The target was Intracellular protease I.

Target sequence: MSRIAVLITDMFEDIEYTKPAEAFRAAGHDLVHVGLSAGETVHGKEKRTPVTIDRAAADVSVDEFDALLIPGGYSPDKLRAHDAPVEFVRRFVESGKPVLTICHAPQLLITAQVLEGRKVTGWKSIIQDIRNAGAEYVDREVVVDGNLVSSRKPEDIPAFIAASLEKLKEAAVAVPR

Starting binder sequence: DFFFDDDDGDGPDGRERRRLLRLLREGFQLARNGQNARARRIIAILRARSDYLDDDEQFLVDALDYFANR

In silico complex, binder last:
């Protein structure tokens, strides 16, 4: 059973959270919402899907989790304005544990300065930002580069879920519990 | 509850829809546990009854299909 940190705040893309969350829970994984303030309820940008934050990013460590999910929308841009979420992302990527990103979520990876030499995809509006950060942008529905799984947009969600679940399965076999 | 329910009607269509959503959840668990042949049989049922599933739920069936077929 993997314990997945979901790094999330206000104005996330509803379906980029809800469908991965449903699939990961159906596969028997546990989700912990990591955000700016514990107890805060944040809302999706399209349908105001409520998500209650379980833990503040300032109060967690990578050791508590097996993987990181970052949904898109405006949420990554809001989070990257704060040091604690950015540091959490940086340490997560450096740990080698799965980091699962979609849409705008690579904005956090850019700010964390962890994309040099990596292959990644993301939402079309940030292609040049990804390249400026030293990454190779790959225009595919899923890009897997070591511990990074990335997708571009809502239409990629089925492939994103499948690649993410496979990455979680591989990580569980490699690390005894 | 692993899925959002917008309509929990008690009629035969509502009961069939809830049954199909339970099968979808089981399919993910089977595929995670390496029981891909059983997961594929569930996928076949879900595809045959796709008119009971909304577009978001069909996205999940597509994800299960990707996952069960590696």
């Amino acid at each position: 059973m993997s314990r997945i940190a979901v790094l999330i705040t206000d104005m996330f893309e509803d379906i980029e959270y809800t469908k991965p969350a449903e699939a990961f829970r159906a596969a028997g994984h546990d989700l912990v919402h990591v955000g700016l303030s514990a107890g805060e309820t944040v809302h999706g940008k399209e349908k105001r899907t409520p998500v209650t934050i379980d833990r503040a990013a300032a109060d967690v460590s990578v050791d508590e989790f097996d993987a990181l999910l970052i949904p898109g929308g405006y949420s990554p841009d809001k989070l990257r304005a704060h040091d604690a979420p950015v540091e959490f992302v940086r340490r997560f990527v450096e740990s080698g544990k799965p980091v699962l990103t979609i849409c705008h979520a690579p904005q956090l990876l850019i700010t964390a300065q962890v994309l040099e030499g990596r292959k990644v995809t993301g939402w079309k509006s940030i292609i040049q930002d990804i390249r400026n950060a030293g990454a190779e942008y790959v225009d595919r529905e899923v890009v897997v580069d070591g511990n990074l799984v990335s997708s571009r947009k809502p239409e990629d969600i089925p492939a994103f879920i499948a690649a993410s679940l496979e990455k979680l399965k591989e990580a569980a076999v490699a690390v005894p519990r | 509850d692993f899925f959002f329910d917008d309509d929990d009607g008690d009629g035969p269509d509502g009961r069939e829809r809830r049954r199909l959503l339970r099968l979808l959840r089981e399919g993910f668990q089977l595929a995670r546990n390496g029981q891909n042949a059983r997961a594929r049989r569930i996928i076949a049922i879900l595809r045959a009854r796709s008119d009971y599933l909304d577009d978001d739920e069909q996205f999940l069936v597509d994800a299960l299909d990707y996952f069960a077929n590696r």

All structures and binding effects described here came from computational prediction, and none was measured.

The first variant carried L60K in the binder's third helix. The starting design could not be placed reliably on the target, so L60 had no known partners. With lysine introduced, the predicted verdict for binding was impairment. The variant had no reliable placement either, leaving no contacts to explain the loss, and the starting design remained the parent sequence.

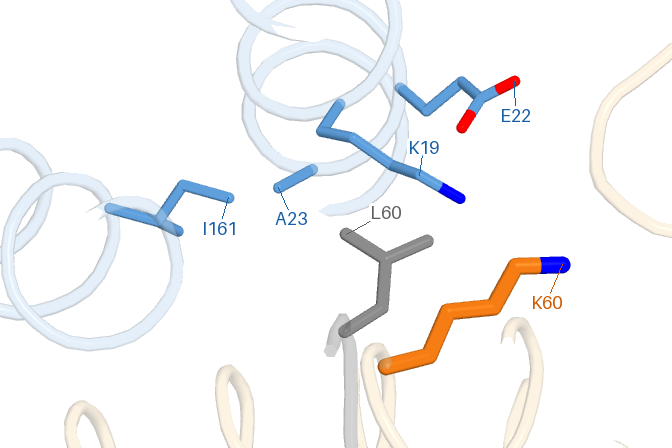
L60K near target K19, E22, A23 and I161, with the old side chain gray, the new one orange and target residues blue. Dashes in these pictures mark polar contacts in a single prediction; the text counts only contacts that most of the models share.

R25K/R32A replaced two arginines in the binder's first helix, neither with assignable contacts. This variant brought a large gain in predicted affinity and became the parent sequence. The binder now settled on the target, with K25 against target A26 and A32 against target A27. Removing a long, charged side chain may have let the helix approach these small, nonpolar residues, but the two substitutions could not be credited separately.

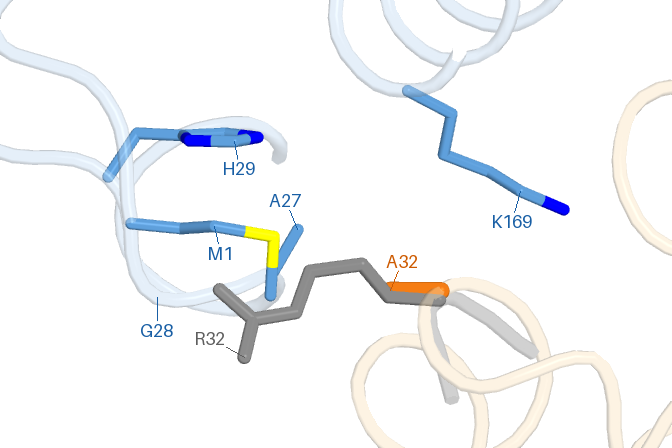
R32A with target M1, A27, G28, H29 and K169.

K25R/F67M restored arginine where the binder's lysine met target A26, and replaced a third-helix phenylalanine lying on target A162 and L165. In sum, the predictions showed a major setback, and the pair was dropped. The binder no longer had a defined position. Flexible methionine may have covered that nonpolar patch less well than a rigid ring, though the arginine could also have been responsible.

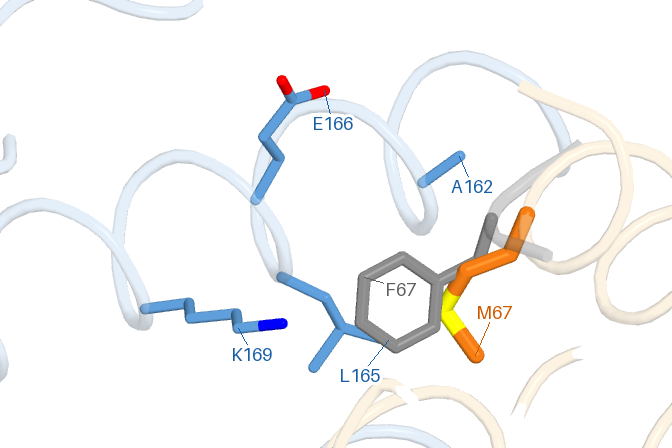
F67M with target A162, L165, E166 and K169.

F2V shortened a residue in the binder's N-terminal loop that rested against target E22. Against the target, this variant was predicted to outperform the parent sequence, and it was carried forward. V2 kept the contact and added a backbone hydrogen bond to E22. Binder F3 also reached E22 and binder F28 reached target A27, although binder D1 came close to the like-charged E22. The smaller side chain probably let the loop lie closer.

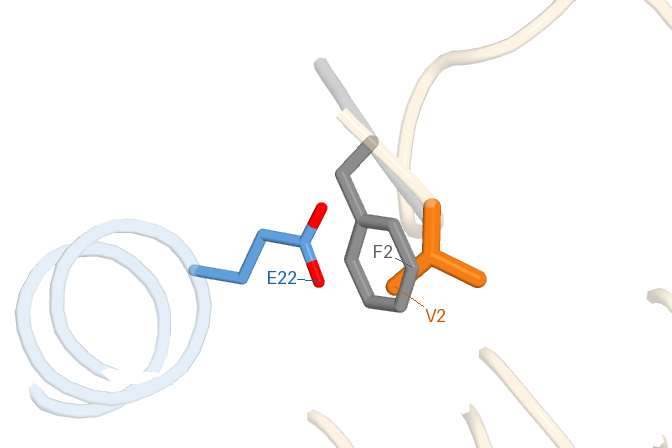
F2V with target E22.

V2R/L60Q altered that valine at target E22, together with the binder leucine lying across target K19 and A23. With both introduced, modelled binding was severely impaired, and neither was kept. No dependable complex emerged. Arginine might in principle pair with a glutamate, but both substitutions put polar groups in place of nonpolar ones, and either could have disrupted the fit.

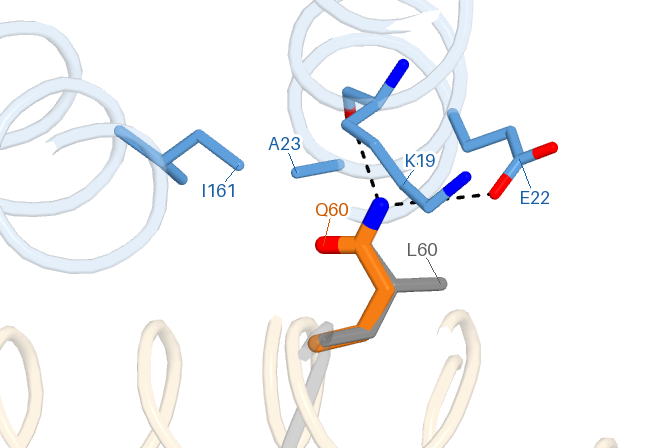
L60Q with target K19, E22, A23 and I161.

A31L enlarged a first-helix alanine that only grazed target K169. Predicted affinity fell sharply, and the parent sequence stood. The variant lost its defined placement, so the contacts offered no explanation. Leucine may simply have been too large for this position.

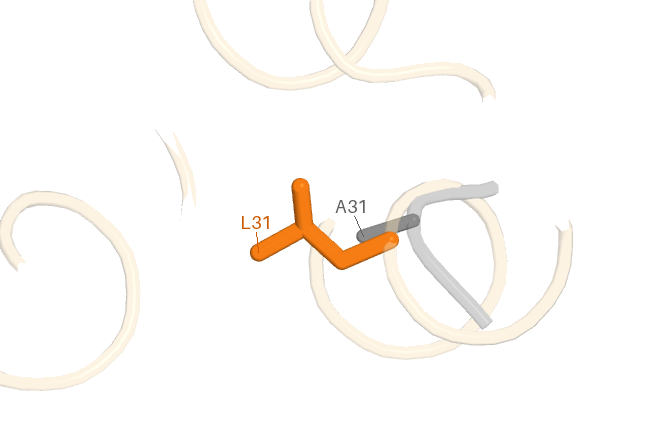
A31L, with no target residue near enough to be drawn.

F59W/F67R changed two aromatics on the binder's third helix: F59, which touched target I15, I157 and P158, and F67, which touched target A162, L165 and K169. The computed result was a large setback, and both were discarded. Again the binder could not be positioned with confidence. Tryptophan may have crowded one nonpolar patch, or arginine may have suited the other poorly, particularly beside the positive K169.

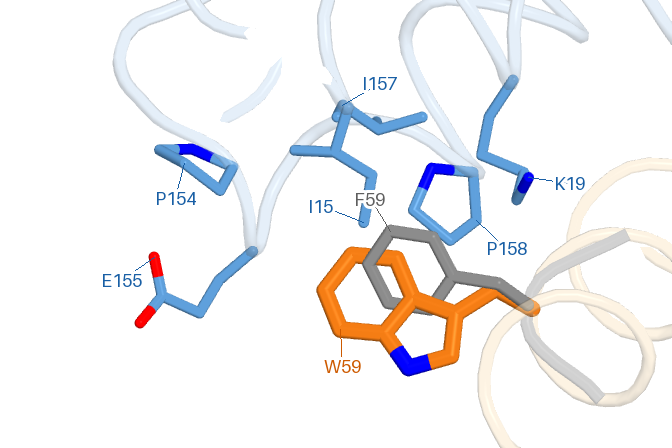
F59W, with the variant laid onto the earlier design's pose, beside target I15, K19, P154, E155, I157 and P158.

N33Q added one methylene to a first-helix residue in marginal contact with target M1. The variant was predicted to bind less well than the parent sequence and was set aside. Q33 made no persistent contact with the target, though so faint an interaction hardly accounted for the difference.

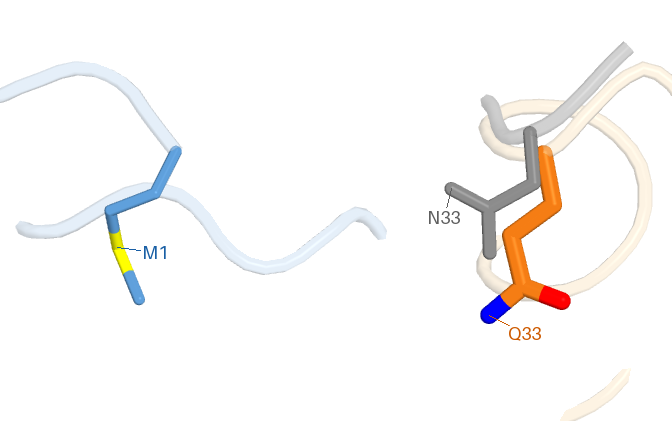
N33Q with target M1.

D1K reversed the charge of the binder's first residue, which sat near the negative target E22. With lysine there, the predicted verdict was strong impairment, and D1 stayed. K1 found no lasting partner. Binder V2 lost both its hydrogen bond and its packing with E22, binder F28 left target A27, and binder L60 met E22 instead. In this background, a shift of the loop apparently outweighed any relief of charge repulsion.

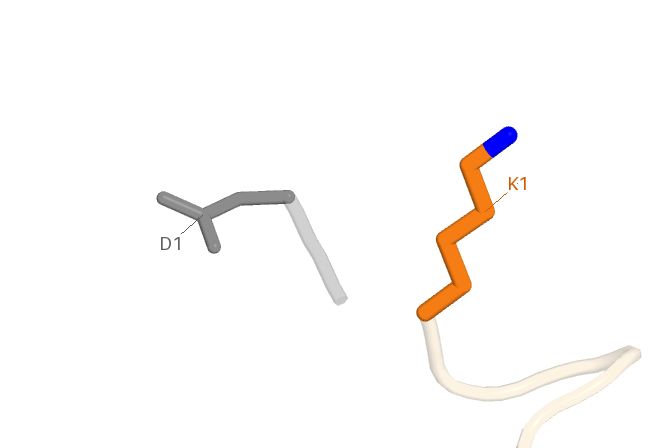
D1K, with the old binder laid onto the new pose and no target residue close enough to draw.

D1V/A32Y removed the same aspartate beside target E22 and enlarged the first-helix alanine on target A27. This variant suffered a large loss of predicted affinity and was not retained. Y32 reached target A27, H29, L165 and K169, hydrogen bonding to H29, and binder F67 gained target E166. But V1 made no stable contact, and V2, F28 and L60 changed partners just as they had with D1K. That resemblance pointed toward position 1, without clearing the tyrosine.

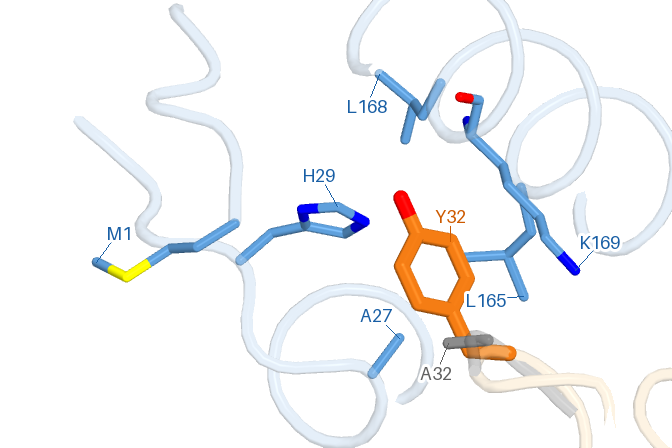
A32Y with target M1, A27, H29, L165, L168 and K169.

F28Y/Y66W changed two binder rings. F28, in the first helix, lay among target A23, A26, A27 and L165, while Y66, in the third, covered target P158, A159 and A162 and hydrogen bonded to E141. Overall, the prediction was a substantial setback, leaving the parent sequence in place. Y28 lost A27, and W66 lost P158 and the hydrogen bond, although it still touched E141. A hydroxyl among nonpolar residues or an oversized indole could each have been at fault.

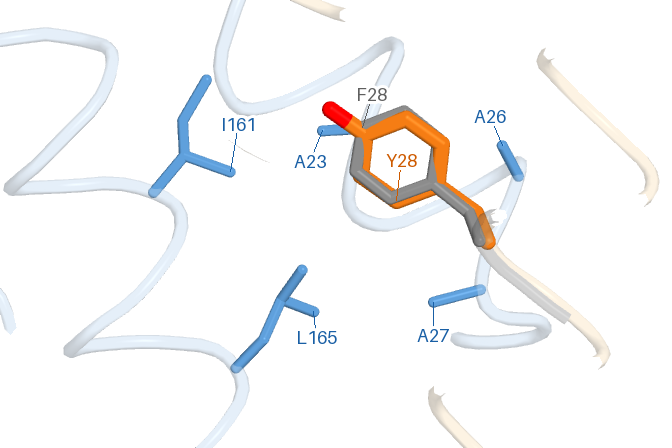
F28Y with target A23, A26, A27, I161 and L165.

F3Y added a hydroxyl to the binder loop phenylalanine that rested on target E22 and A26. The variant fared far worse than the parent sequence in the predictions and was dropped. Y3 had no consistent contact, binder D1 and V2 both left E22, and binder L60 moved against it. The snug site probably could not accommodate the hydroxyl, and the neighboring loop residues came away with the ring.

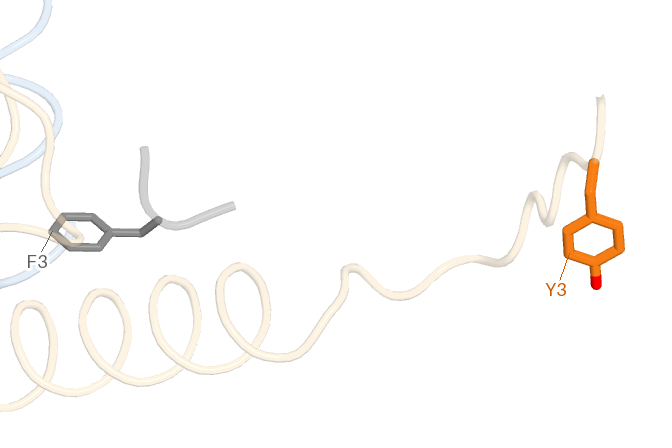
F3Y, with the old binder laid onto the new pose and no target residue within drawing range.

Y66L replaced the binder tyrosine that spanned target P158, A159 and A162 and hydrogen bonded to E141. With leucine introduced, modelled binding improved, and this became the parent sequence. L66 kept all three nonpolar contacts but gave up the bond to E141, and binder V2 lost its backbone bond to target E22. A compact aliphatic group seemed to suit this shallow proline and alanine surface, and the exposed hydrogen bond was probably worth little in competition with water.

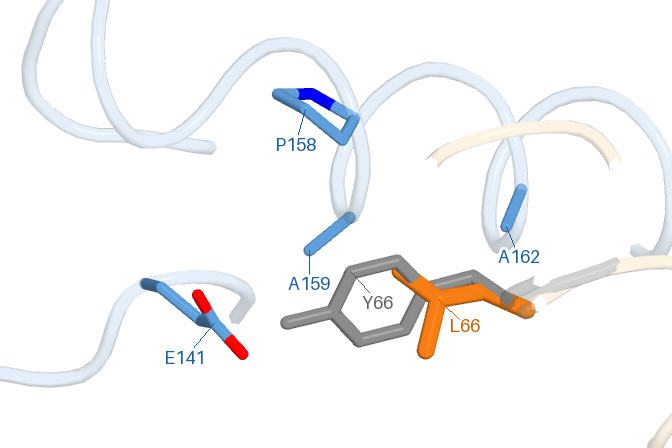
Y66L with target E141, P158, A159 and A162.

K25D/A32V changed the first-helix residues facing target A26 and A27. Predicted affinity dropped steeply, and the pair was left behind. Both new residues kept those contacts, while binder D56 gained target I15 and binder L60 gained target E22, so the contacts did not explain the loss. Both aspartate and the beta-branched valine are poorer helix formers than the residues they replaced, which may have contributed.

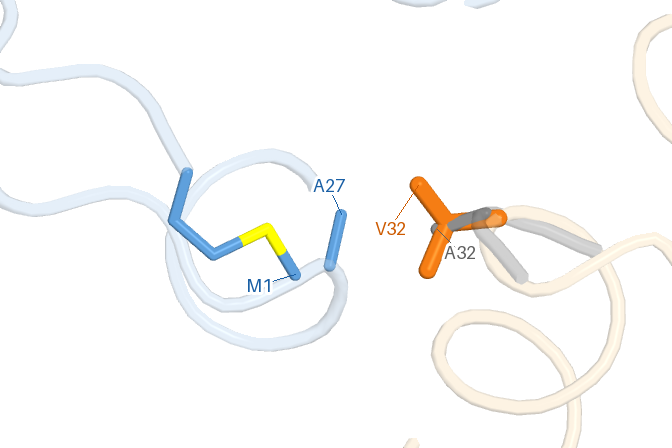
A32V with target M1 and A27.

D62L made a nonpolar residue of the third-helix aspartate beside target P158. The computed outcome was a setback, so D62 was retained. L62 still touched P158 and binder R70 gained target A163, but binder L60 lost target A23. The helix may have tilted slightly, with no new partner for the leucine to compensate.

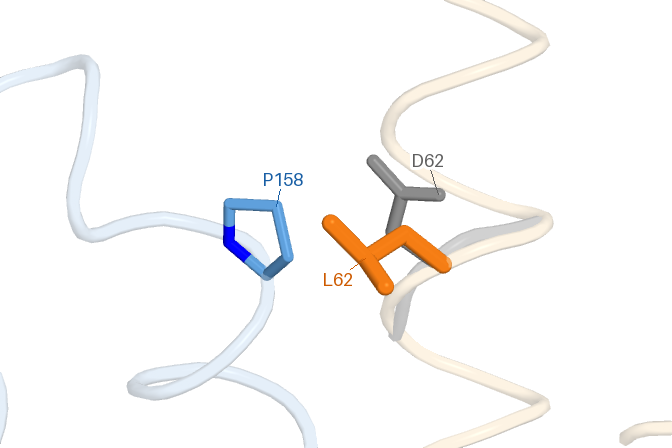
D62L with target P158.

I45E/L66Y changed a second-helix isoleucine with no regular target contact and returned tyrosine to the binder position over target P158, A159 and A162. This variant was predicted to perform worse than the parent sequence and was not adopted. E45 stayed clear of the target, Y66 recovered its hydrogen bond to target E141, and binder R70 touched target A163. The result agreed with the earlier preference for leucine, although E45 might also have unsettled the binder's fold.

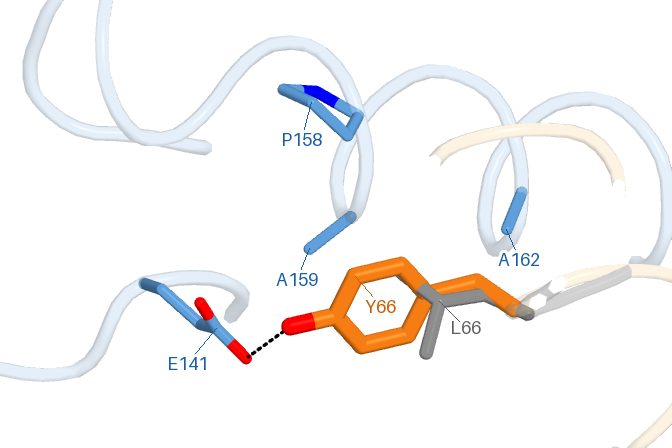
L66Y with target E141, P158, A159 and A162.

I43V/F59I trimmed a second-helix residue away from the interface and replaced the binder phenylalanine on target I15, I157 and P158. With both introduced, the predicted verdict was improvement, and the variant became the parent sequence. V43 remained out of contact. I59 kept all three partners and added target K19, while binder R70 reached target A163 and E166. The smaller residue at 59 may have seated the third helix more closely, though an indirect effect of V43 could not be excluded.

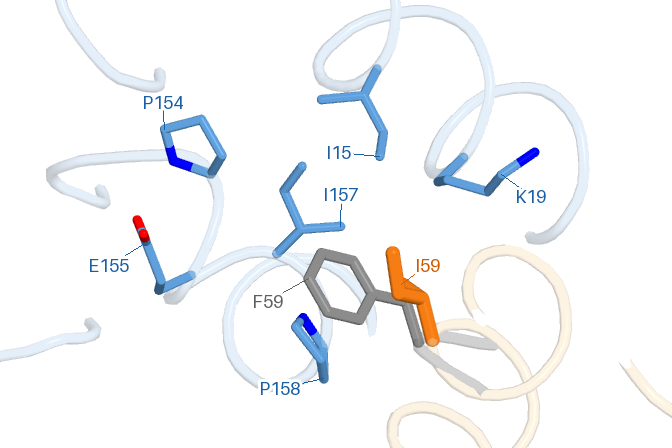
F59I with target I15, K19, P154, E155, I157 and P158.

D1K was then tried in this background, where binder D1 lay near target E22 and also formed a salt bridge with target R25. Predicted affinity was about level with the parent sequence, which was kept. K1 again had no settled partner. Losing an attraction and a repulsion together may have roughly cancelled out, and the contrast with the earlier D1K variant suggested that this position's importance depended on the rest of the interface.

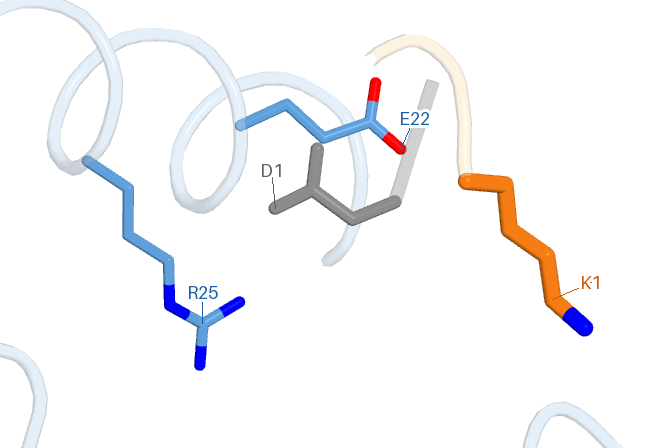
D1K with target E22 and R25.

The best design overall carried F2V/R25K/R32A/I43V/F59I/Y66L. It was predicted to bind far better than the starting design, with a confidently modelled interface.

Final binder sequence: DVFFDDDDGDGPDGRERRRLLRLLKEGFQLAANGQNARARRIVAILRARSDYLDDDEQILVDALDLFANR

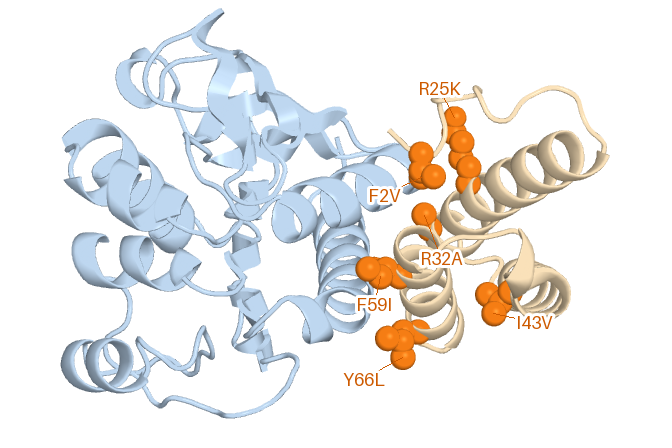
The whole final complex, with the target pale blue, the binder pale orange and side chains that differ from the start as orange spheres.

The predictions favored a binder that covered the target's largely nonpolar helical surface with closely fitting side chains. On the binder's third helix, that meant aliphatic residues at 59, against target I15, K19, I157 and P158, at 60, against K19 and A23, and at 66, against P158 and A159. Binder A63 sat on P158 and I161, F67 covered A162, L165 and E166, and D56, D62 and R70 lined the edges. On the first helix, the favored set was F28 over target A23, A26, A27 and L165, lysine at 25 and alanines at 31 and 32. In the N-terminal loop, it was a small valine at 2, whose backbone bonded to target E22 in the final model, and an unmodified phenylalanine at 3.

The predictions disfavored extra bulk at binder position 31, a hydroxyl at 3, lysine at 60 and leucine at 62. Variants with larger residues at 28, 32, 59 or 66, or without F67, also did poorly, although most of that evidence came from paired substitutions. Side-chain hydrogen bonds to target E141 or H29 and charge reversal near E22 brought no predicted advantage in the variants tried.